Mutating a nanobody against Alicyclobacillus thioredoxin 1

The target is thioredoxin 1 from Alicyclobacillus.

Target sequence: MTELQCITSENVSVLAVKHSHLFLLADADWCEASQLFRKVVDEVRKECPDQFFWACIQADKEEDFCNRYGVQAVPSLLIFLQGSLFRRMVGYKSKEDLISQLADVWIQ

Starting nanobody, numbered sequentially like the target: QVQLVESGGALVQPGGSLRLSCAASGFTVSSYLMRWYRQAPGKEREWVAGMAAGDGLTSYEDSVKGRFTISRDDARNTVYLQMNSLKPEDTAVYYCNVNAYGQYWGQGTQVTVSS

The predicted pose of the binder on its target:
């Protein structure tokens, strides 16, 4: 399984405009819920189309990102569609819950 | 049906300027991420610039930042790429792109920067 690419605050807007679908996991290595959710994200992204771009960002180290996108808790999954933030999902989600909440993203 | 038609490519001298157009039909350009790519002979197609749906946030590949500007005219349903301070390295076929329930590309327009 390929690890999620870690990015910084500076990279987010470039990637959001470079890819039609960007899924950005805001997590922290010290957070147990983030570690568990990362495994769920890894499972889900293997089932997604190749055109979907997945990355992670260390929320505890990227203050500018958190301030800009209103990220106050980890884990959080930010979904950018067509260059703009479409959805922010806060907290751990099971694989089934994550897949169900991504259904409308698949058709875009 | 989605169509993209690029135009405006030309032969220009180094340091010159050129404006490319991408006329779109079958969708509204402001509702989708619009992108410019380019492909030089023997190289992979590379992303150049993008403009987000809605408020139109823009971003650029590092080698063109400060020289190229993407814009759009919603009334004409057209996207532009203003290219200034052109260099021989900018020589390529330029493509407009959208993902609107599938990937769509124009036919491309040739830009050649040469003395």
């Amino acid at each position: 399984m390929t690890e999620l690419q870690c990015i910084t605050s500076e990279n987010v807007s470039v990637l959001a405009v470079k890819h039609s679908h960007l899924f950005l996991l805001a997590d922290a290595d010290w957070c147990e819920a983030s570690q568990l959710f990362r495994k769920v994200v890894d499972e889900v992204r293997k089932e997604c189309p190749d055109q979907f771009f997945w990355a992670c960002i260390q929320a505890d180290k990227e203050e500018d990102f958190c301030n800009r996108y209103g990220v106050q808790a980890v884990p959080s999954l930010l979904i950018f569609l067509q260059g703009s933030l479409f959805r922010r999902m806060v907290g751990y989600k099971s694989k089934e819950d994550l897949i169900s909440q991504l259904a409308d993203v698949w058709i875009q | 049906q989605v169509q993209l038609v690029e135009s405006g490519g030309a032969l220009v001298q180094p340091g010159g300027s050129l404006r490319l157009s991408c006329a779109a039909s079958g969708f509204t350009v402001s509702s989708y991420l619009m992108r410019w790519y380019r492909q030089a002979p023997g190289k992979e197609r590379e992303w150049v610039a993008g403009m987000a749906a809605g408020d139109g946030l823009t971003s650029y590949e590092d080698s063109v930042k400060g020289r190229f500007t993407i814009s759009r005219d919603d009334a004409r349903n057209t996207v532009y790429l203003q290219m200034n301070s052109l260099k021989p390295e900018d020589t390529a076929v330029y493509y407009c792109n959208v993902n609107a329930y599938g990937q769509y590309w124009g036919q491309g327009t040739q830009v050649t920067v040469s003395s």

All structures and binding changes described here are computed predictions, not experimental observations.

The first candidate carries Leu33Phe, in the nanobody's CDR1. Leu33 packs against the target's Val17, Ser20 and Gln82, and its backbone hydrogen-bonds to Gln82. The mutation is predicted to be severely damaging, and the starting sequence remains the working design. No reliable pose emerges, perhaps because a rigid ring fits poorly where leucine sits.

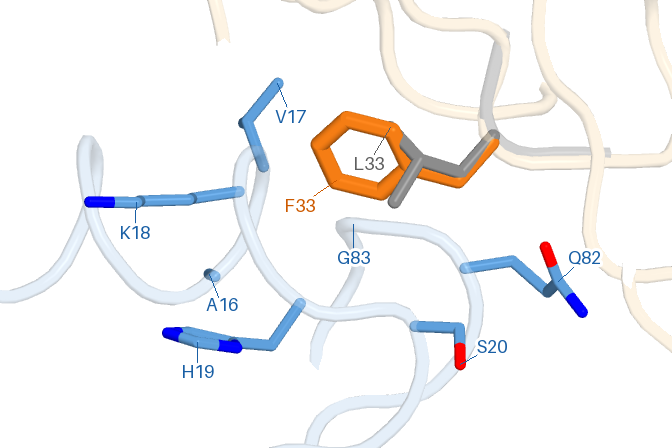
Leu33Phe is overlaid on the earlier pose, with the old side chain gray, the new one orange and target residues, including Val17, Ser20 and Gln82, blue. These views use one predicted model apiece and draw its polar contacts as dashes; a bond that most other predictions lack is treated as absent in the text.

Ser59Leu changes a CDR2 serine that rests against Val14 and Val17 on a target helix. The modelled interface deteriorates sharply, and the mutation is dropped. The binding mode becomes uncertain; although both valines are hydrophobic, a bulky, wholly nonpolar side chain may not suit this spot.

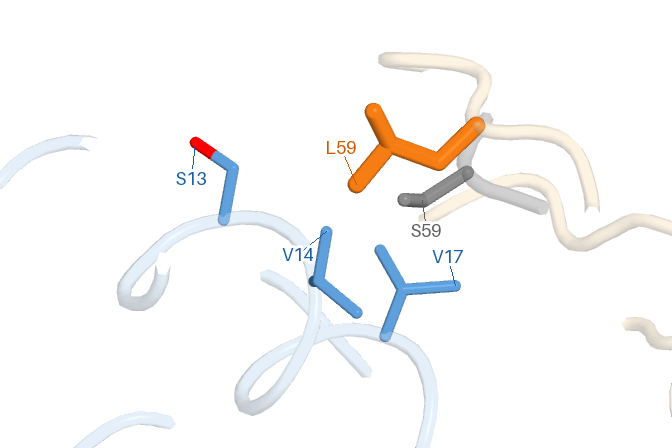
Ser59Leu is shown with the target's Ser13, Val14 and Val17.

In CDR3, Asn99Gly removes a side chain that packs against and hydrogen-bonds to the target's Ser20, while the residue's backbone bonds to Gln82. This candidate is a poorer predicted binder and is set aside. It has no dependable pose, plausibly because glycine gives up the side-chain contact and loosens the loop.

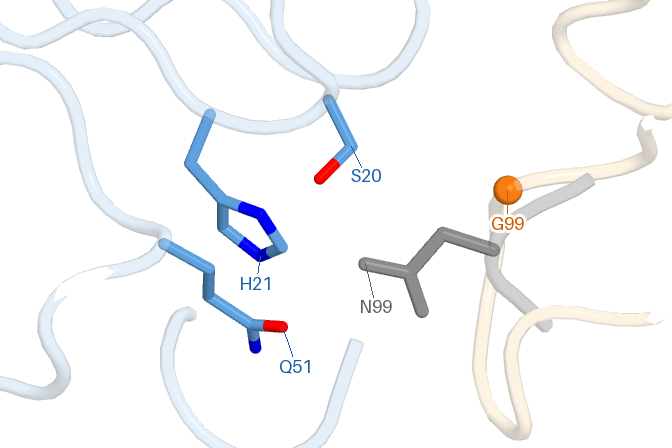
Asn99Gly is shown with the target's Ser20, His21 and Gln51.

Next comes Ala53Arg in CDR2, where the alanine's backbone hydrogen-bonds to the target's Ser84 and to the backbone of Gln82. The change is predicted to be advantageous and enters the working design. Arginine loses the Ser84 bond but keeps the one to Gln82 and now packs against that residue too. Its long side chain probably helps by covering surface that alanine cannot reach.

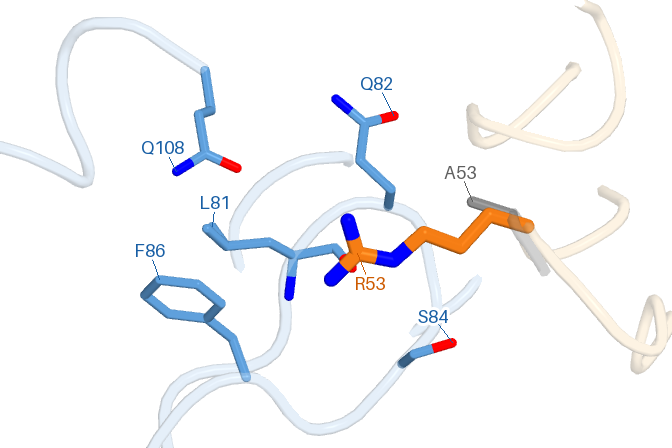
Ala53Arg is shown with the target's Leu81, Gln82 and Ser84.

Arg35Tyr replaces a CDR1 arginine that donates a hydrogen bond to the backbone of the target's Lys18. It is predicted to impair binding greatly, so Arg35 stays. The complex cannot be placed with confidence. A stiff tyrosine is probably unable to reach the backbone carbonyl as a flexible, positively charged side chain does.

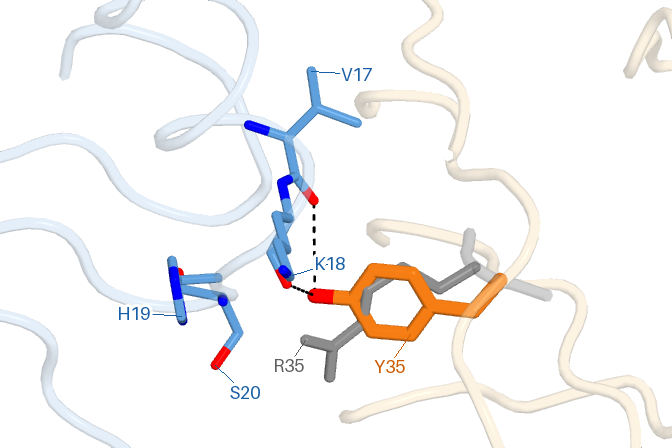
Arg35Tyr is shown with the target's Val17, Lys18 and His19.

Arg53Ala+Tyr101Pro reverts the arginine lying against the target's Gln82 and changes a CDR3 tyrosine that packs on the target's Ile107. The modelled interface deteriorates, and neither mutation is kept. Ala53 retains only the backbone bond to Gln82, and Pro101 just grazes Ile107. Losing the arginine's packing likely contributes, though the proline may also matter.

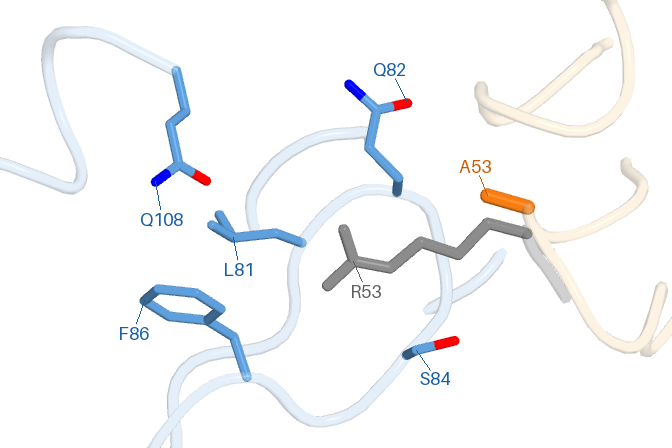
Arg53Ala is shown with the target's Leu81, Gln82 and Ser84.

Leu33Ile swaps the nanobody leucine lying against the target's Val17, Ser20 and Gln82 for its isomer. The result is a much poorer predicted binder, and leucine is retained. No convincing pose is found. Isoleucine matches leucine in size and hydrophobicity but branches closer to the backbone, which suggests that shape matters here.

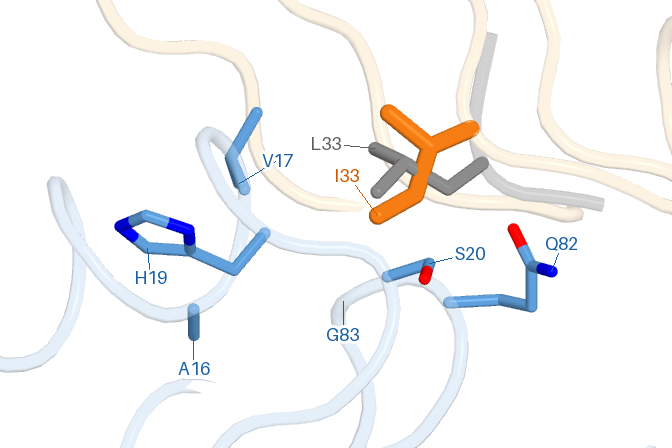
Leu33Ile is shown with the target's Val17, Ser20 and Gln82.

Arg35Lys puts another basic residue at the nanobody position that bonds to the backbone of the target's Lys18. It is predicted to be tolerated, with no clear gain, so the working design keeps arginine. Lysine makes the same hydrogen bond and also packs against Lys18. A long, positively charged donor seems to be what this site needs.

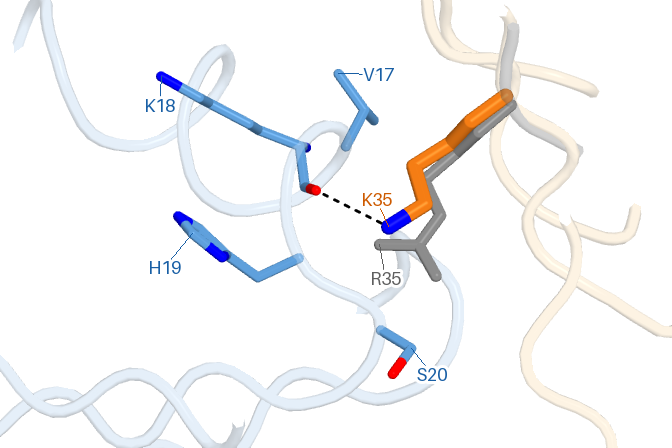
Arg35Lys is shown with the target's Val17, Lys18 and His19.

Asn99Phe alters the CDR3 asparagine, which in the working design hydrogen-bonds to the target's Ser20 and Gln51 and packs against Ser20. The modelled interface improves, and Phe99 is carried forward alongside Arg53. The side-chain hydrogen bonds disappear, but the ring lies against Ser20, His21 and Gln51, and the backbone bond to Gln82 persists. Broader packing apparently outweighs the lost bonds, even among polar neighbours.

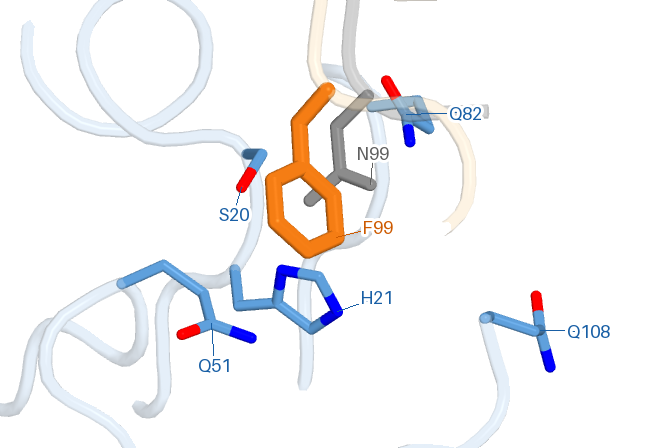
Asn99Phe is shown with the target's Ser20, His21 and Gln51.

Leu33His places a polar ring where the nanobody's leucine now contacts the target's Val17 and Gln82. The predicted damage is severe, and the candidate is discarded. Its pose is unresolved. Histidine offers neither leucine's shape nor its nonpolar surface, and either could account for the loss.

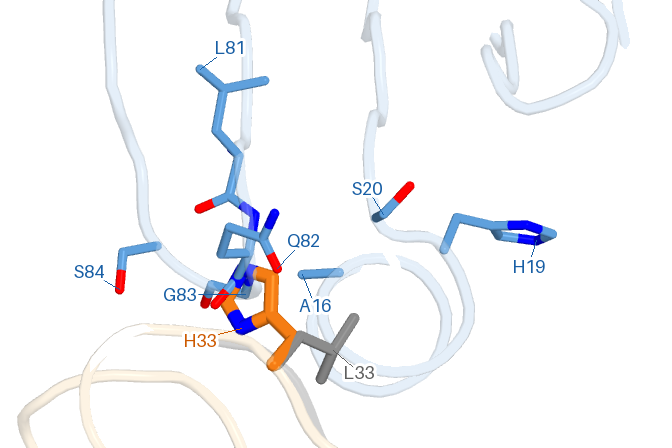
Leu33His is overlaid on the earlier pose near the target's Ser20, Gln82 and Gly83.

Leu33Tyr+Tyr101Phe changes that same leucine and removes the hydroxyl from the CDR3 tyrosine touching the target's Ile107. Together they are predicted to impair binding heavily, and both are dropped. There is no trustworthy pose to inspect. Earlier rings at position 33 make Tyr33 the likelier cause, but Phe101 is not tested alone.

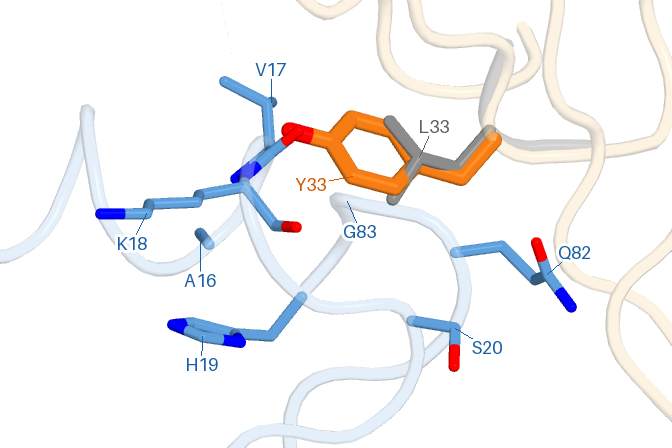
Leu33Tyr is overlaid on the earlier pose near the target's Val17, Ser20 and Gln82.

Arg35Tyr is tried again, now with Phe99 present and the arginine both packing against the target's Lys18 and bonding to its backbone. This is a far poorer predicted binder than the working design, which stands. Again no pose is dependable, so the new CDR3 packing does not appear to make up for losing the basic side chain.

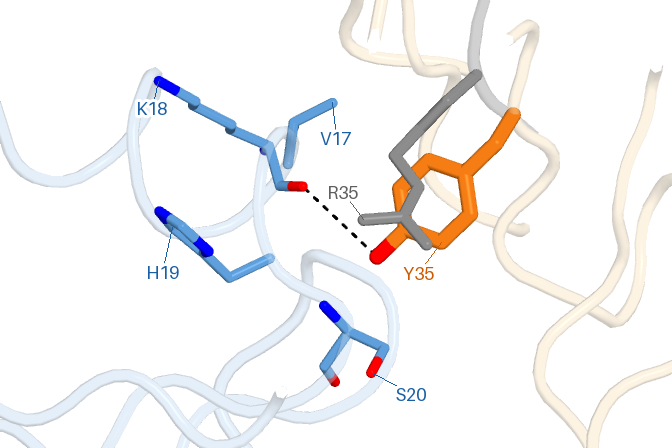
Arg35Tyr is shown with the target's Lys18, His19 and Ser20.

Ser59Asn+Tyr101Arg changes the CDR2 serine beside the target's Val14 and the CDR3 tyrosine against its Ile107. The pair is predicted to improve binding, and both mutations join the working design. Asn59 keeps the Val14 contact and adds a hydrogen bond to the target's Ser13, while Arg101 only brushes Ile107. That bond, which leucine's side chain could not make, is a plausible source of the gain, but neither mutation is isolated.

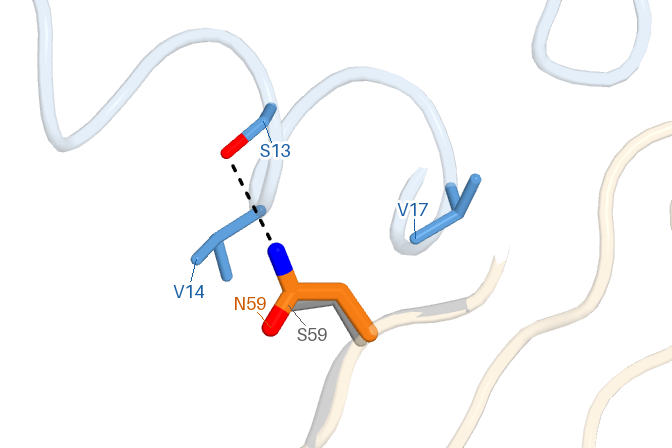
Ser59Asn is shown with the target's Ser13, Val14 and Val17.

Ala52Ser+Gly102Arg alters a CDR2 alanine packed against the target's Gly83 and a CDR3 glycine with no consistent target contact. Predicted binding is essentially unchanged, and the pair is not adopted. Ser52 still sits against Gly83, and Arg102 finds no stable partner. Serine is presumably small enough to fit but adds nothing useful.

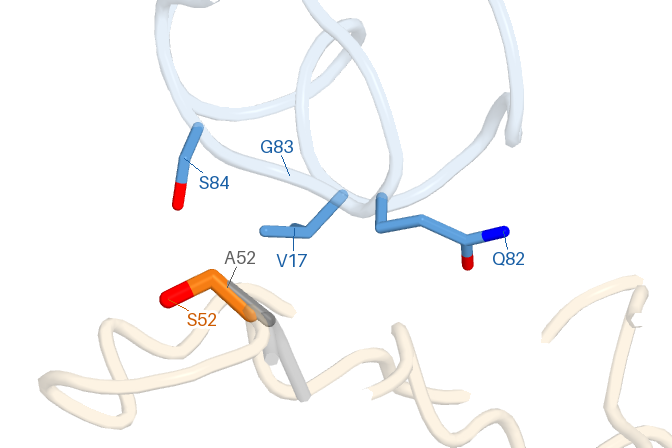
Ala52Ser is shown with the target's Gln82, Gly83 and Ser84.

Leu33His+Ala52Val changes the nanobody residues touching the target's Val17 and Gln82, and its Gly83, respectively. The modelled interface deteriorates badly, leaving the working design as it is. No pose can be assigned confidently. His33 alone was already very damaging in the predictions, so this says little about valine at position 52.

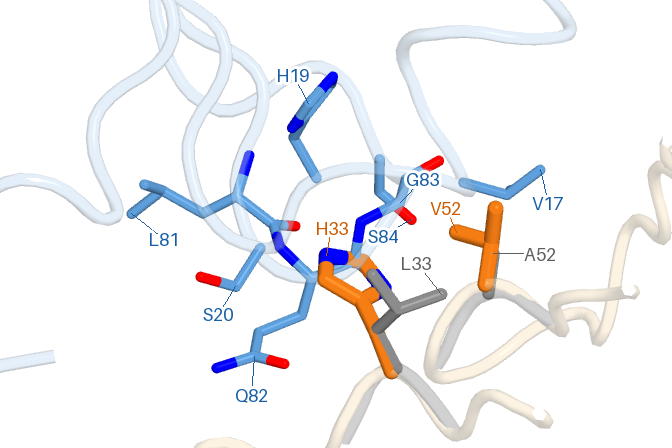
Leu33His+Ala52Val is overlaid on the earlier pose near the target's Val17, Gln82 and Gly83.

Leu33Gln+Phe99Glu makes two nonpolar nanobody residues polar: the leucine against the target's Val17 and Gln82, and the ring against its Ser20, His21 and Gln51. The combination is predicted to be strongly damaging and is rejected. Gln33 keeps leucine's contacts and adds hydrogen bonds to the backbone of the target's Ala16, Val17 and His19. Glu99 bonds to and packs against Ser20 but loses His21 and Gln51. The nanobody's Arg53 also loses a bond that it makes in the working design to the target's Leu81 backbone. The new hydrogen bonds may not repay the lost packing and the cost of stripping water from polar groups, though the blame cannot be divided between the mutations.

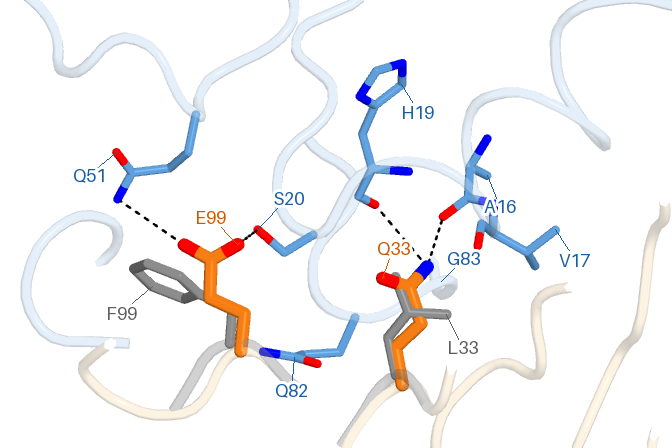
Leu33Gln+Phe99Glu is shown with the target's Ala16, Val17, His19, Ser20 and Gln51.

Arg35Asp reverses the charge of the nanobody residue bonded to the backbone of the target's Lys18. A large loss of binding is predicted, and arginine stays. The model settles on no reliable pose. A nearby lysine might seem to invite an acid, but the arginine's partner is a backbone carbonyl, to which a short carboxylate cannot donate a hydrogen bond.

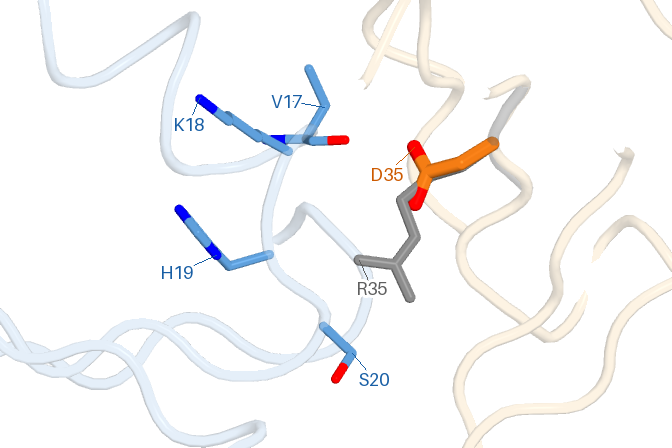
Arg35Asp is overlaid on the earlier pose near the target's Val17, Lys18 and His19.

Leu57Arg changes a CDR2 leucine that makes only glancing contact with the target's Val17. It is predicted to be neutral and is not taken up. Arginine touches Val17 just as lightly, suggesting that this position is too peripheral to matter much.

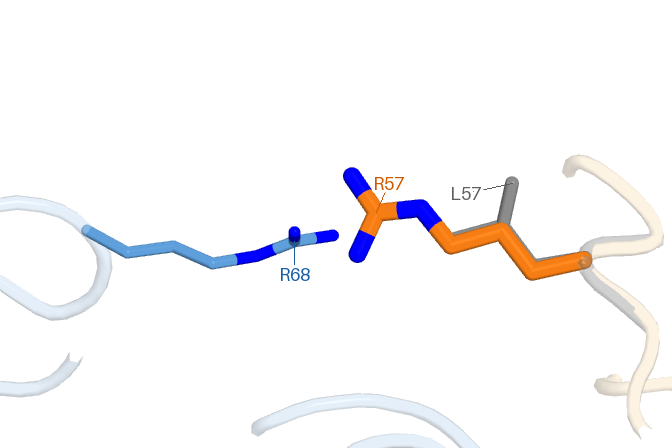
Leu57Arg is shown with the target's Arg68.

The best design is Ala53Arg+Ser59Asn+Asn99Phe+Tyr101Arg, a far better predicted binder than the starting nanobody, with a confidently modelled interface.

Final sequence: QVQLVESGGALVQPGGSLRLSCAASGFTVSSYLMRWYRQAPGKEREWVAGMARGDGLTNYEDSVKGRFTISRDDARNTVYLQMNSLKPEDTAVYYCNVFARGQYWGQGTQVTVSS

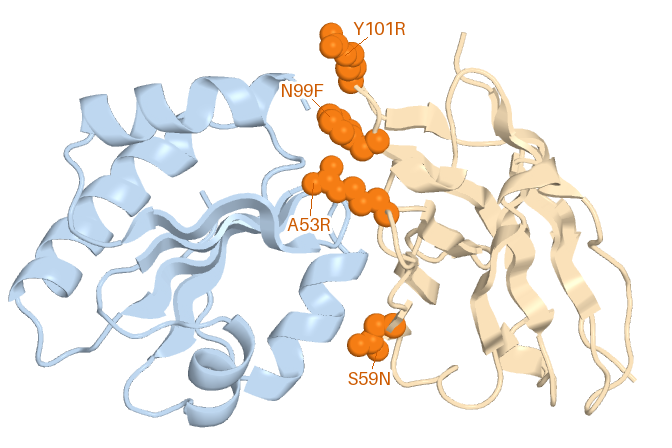
The final complex shows the target in pale blue and the nanobody in pale orange, with side chains that differ from the start as orange spheres.

The predictions favor a binder that grips both the target's helix around Val14, Val17 and Lys18 and its loop at Gln82 and Gly83. On the nanobody, they favor leucine at 33, between Val17 and Gln82, and arginine or lysine at 35, to reach the Lys18 backbone. Framework Trp47 lies along the helix and Tyr32 against Gln82, though neither is varied. Positions 33, 53 and 99 all hydrogen-bond to Gln82 through their backbones.

Around this core, the predictions favor arginine at 53, reaching along the target's Leu81 and Gln82, and phenylalanine at 99, covering Ser20, His21 and Gln51. Alanine or serine fits at 52, against Gly83. Asparagine at 59 bonds to Ser13, although its predicted benefit is seen only together with Arg101. Arginine at 57 or 102 brings no evident gain. The predictions argue against rings or isoleucine at 33, tyrosine or aspartate at 35, leucine at 59, glycine at 99, and trading the nonpolar side chains at 33 and 99 together for hydrogen bonds.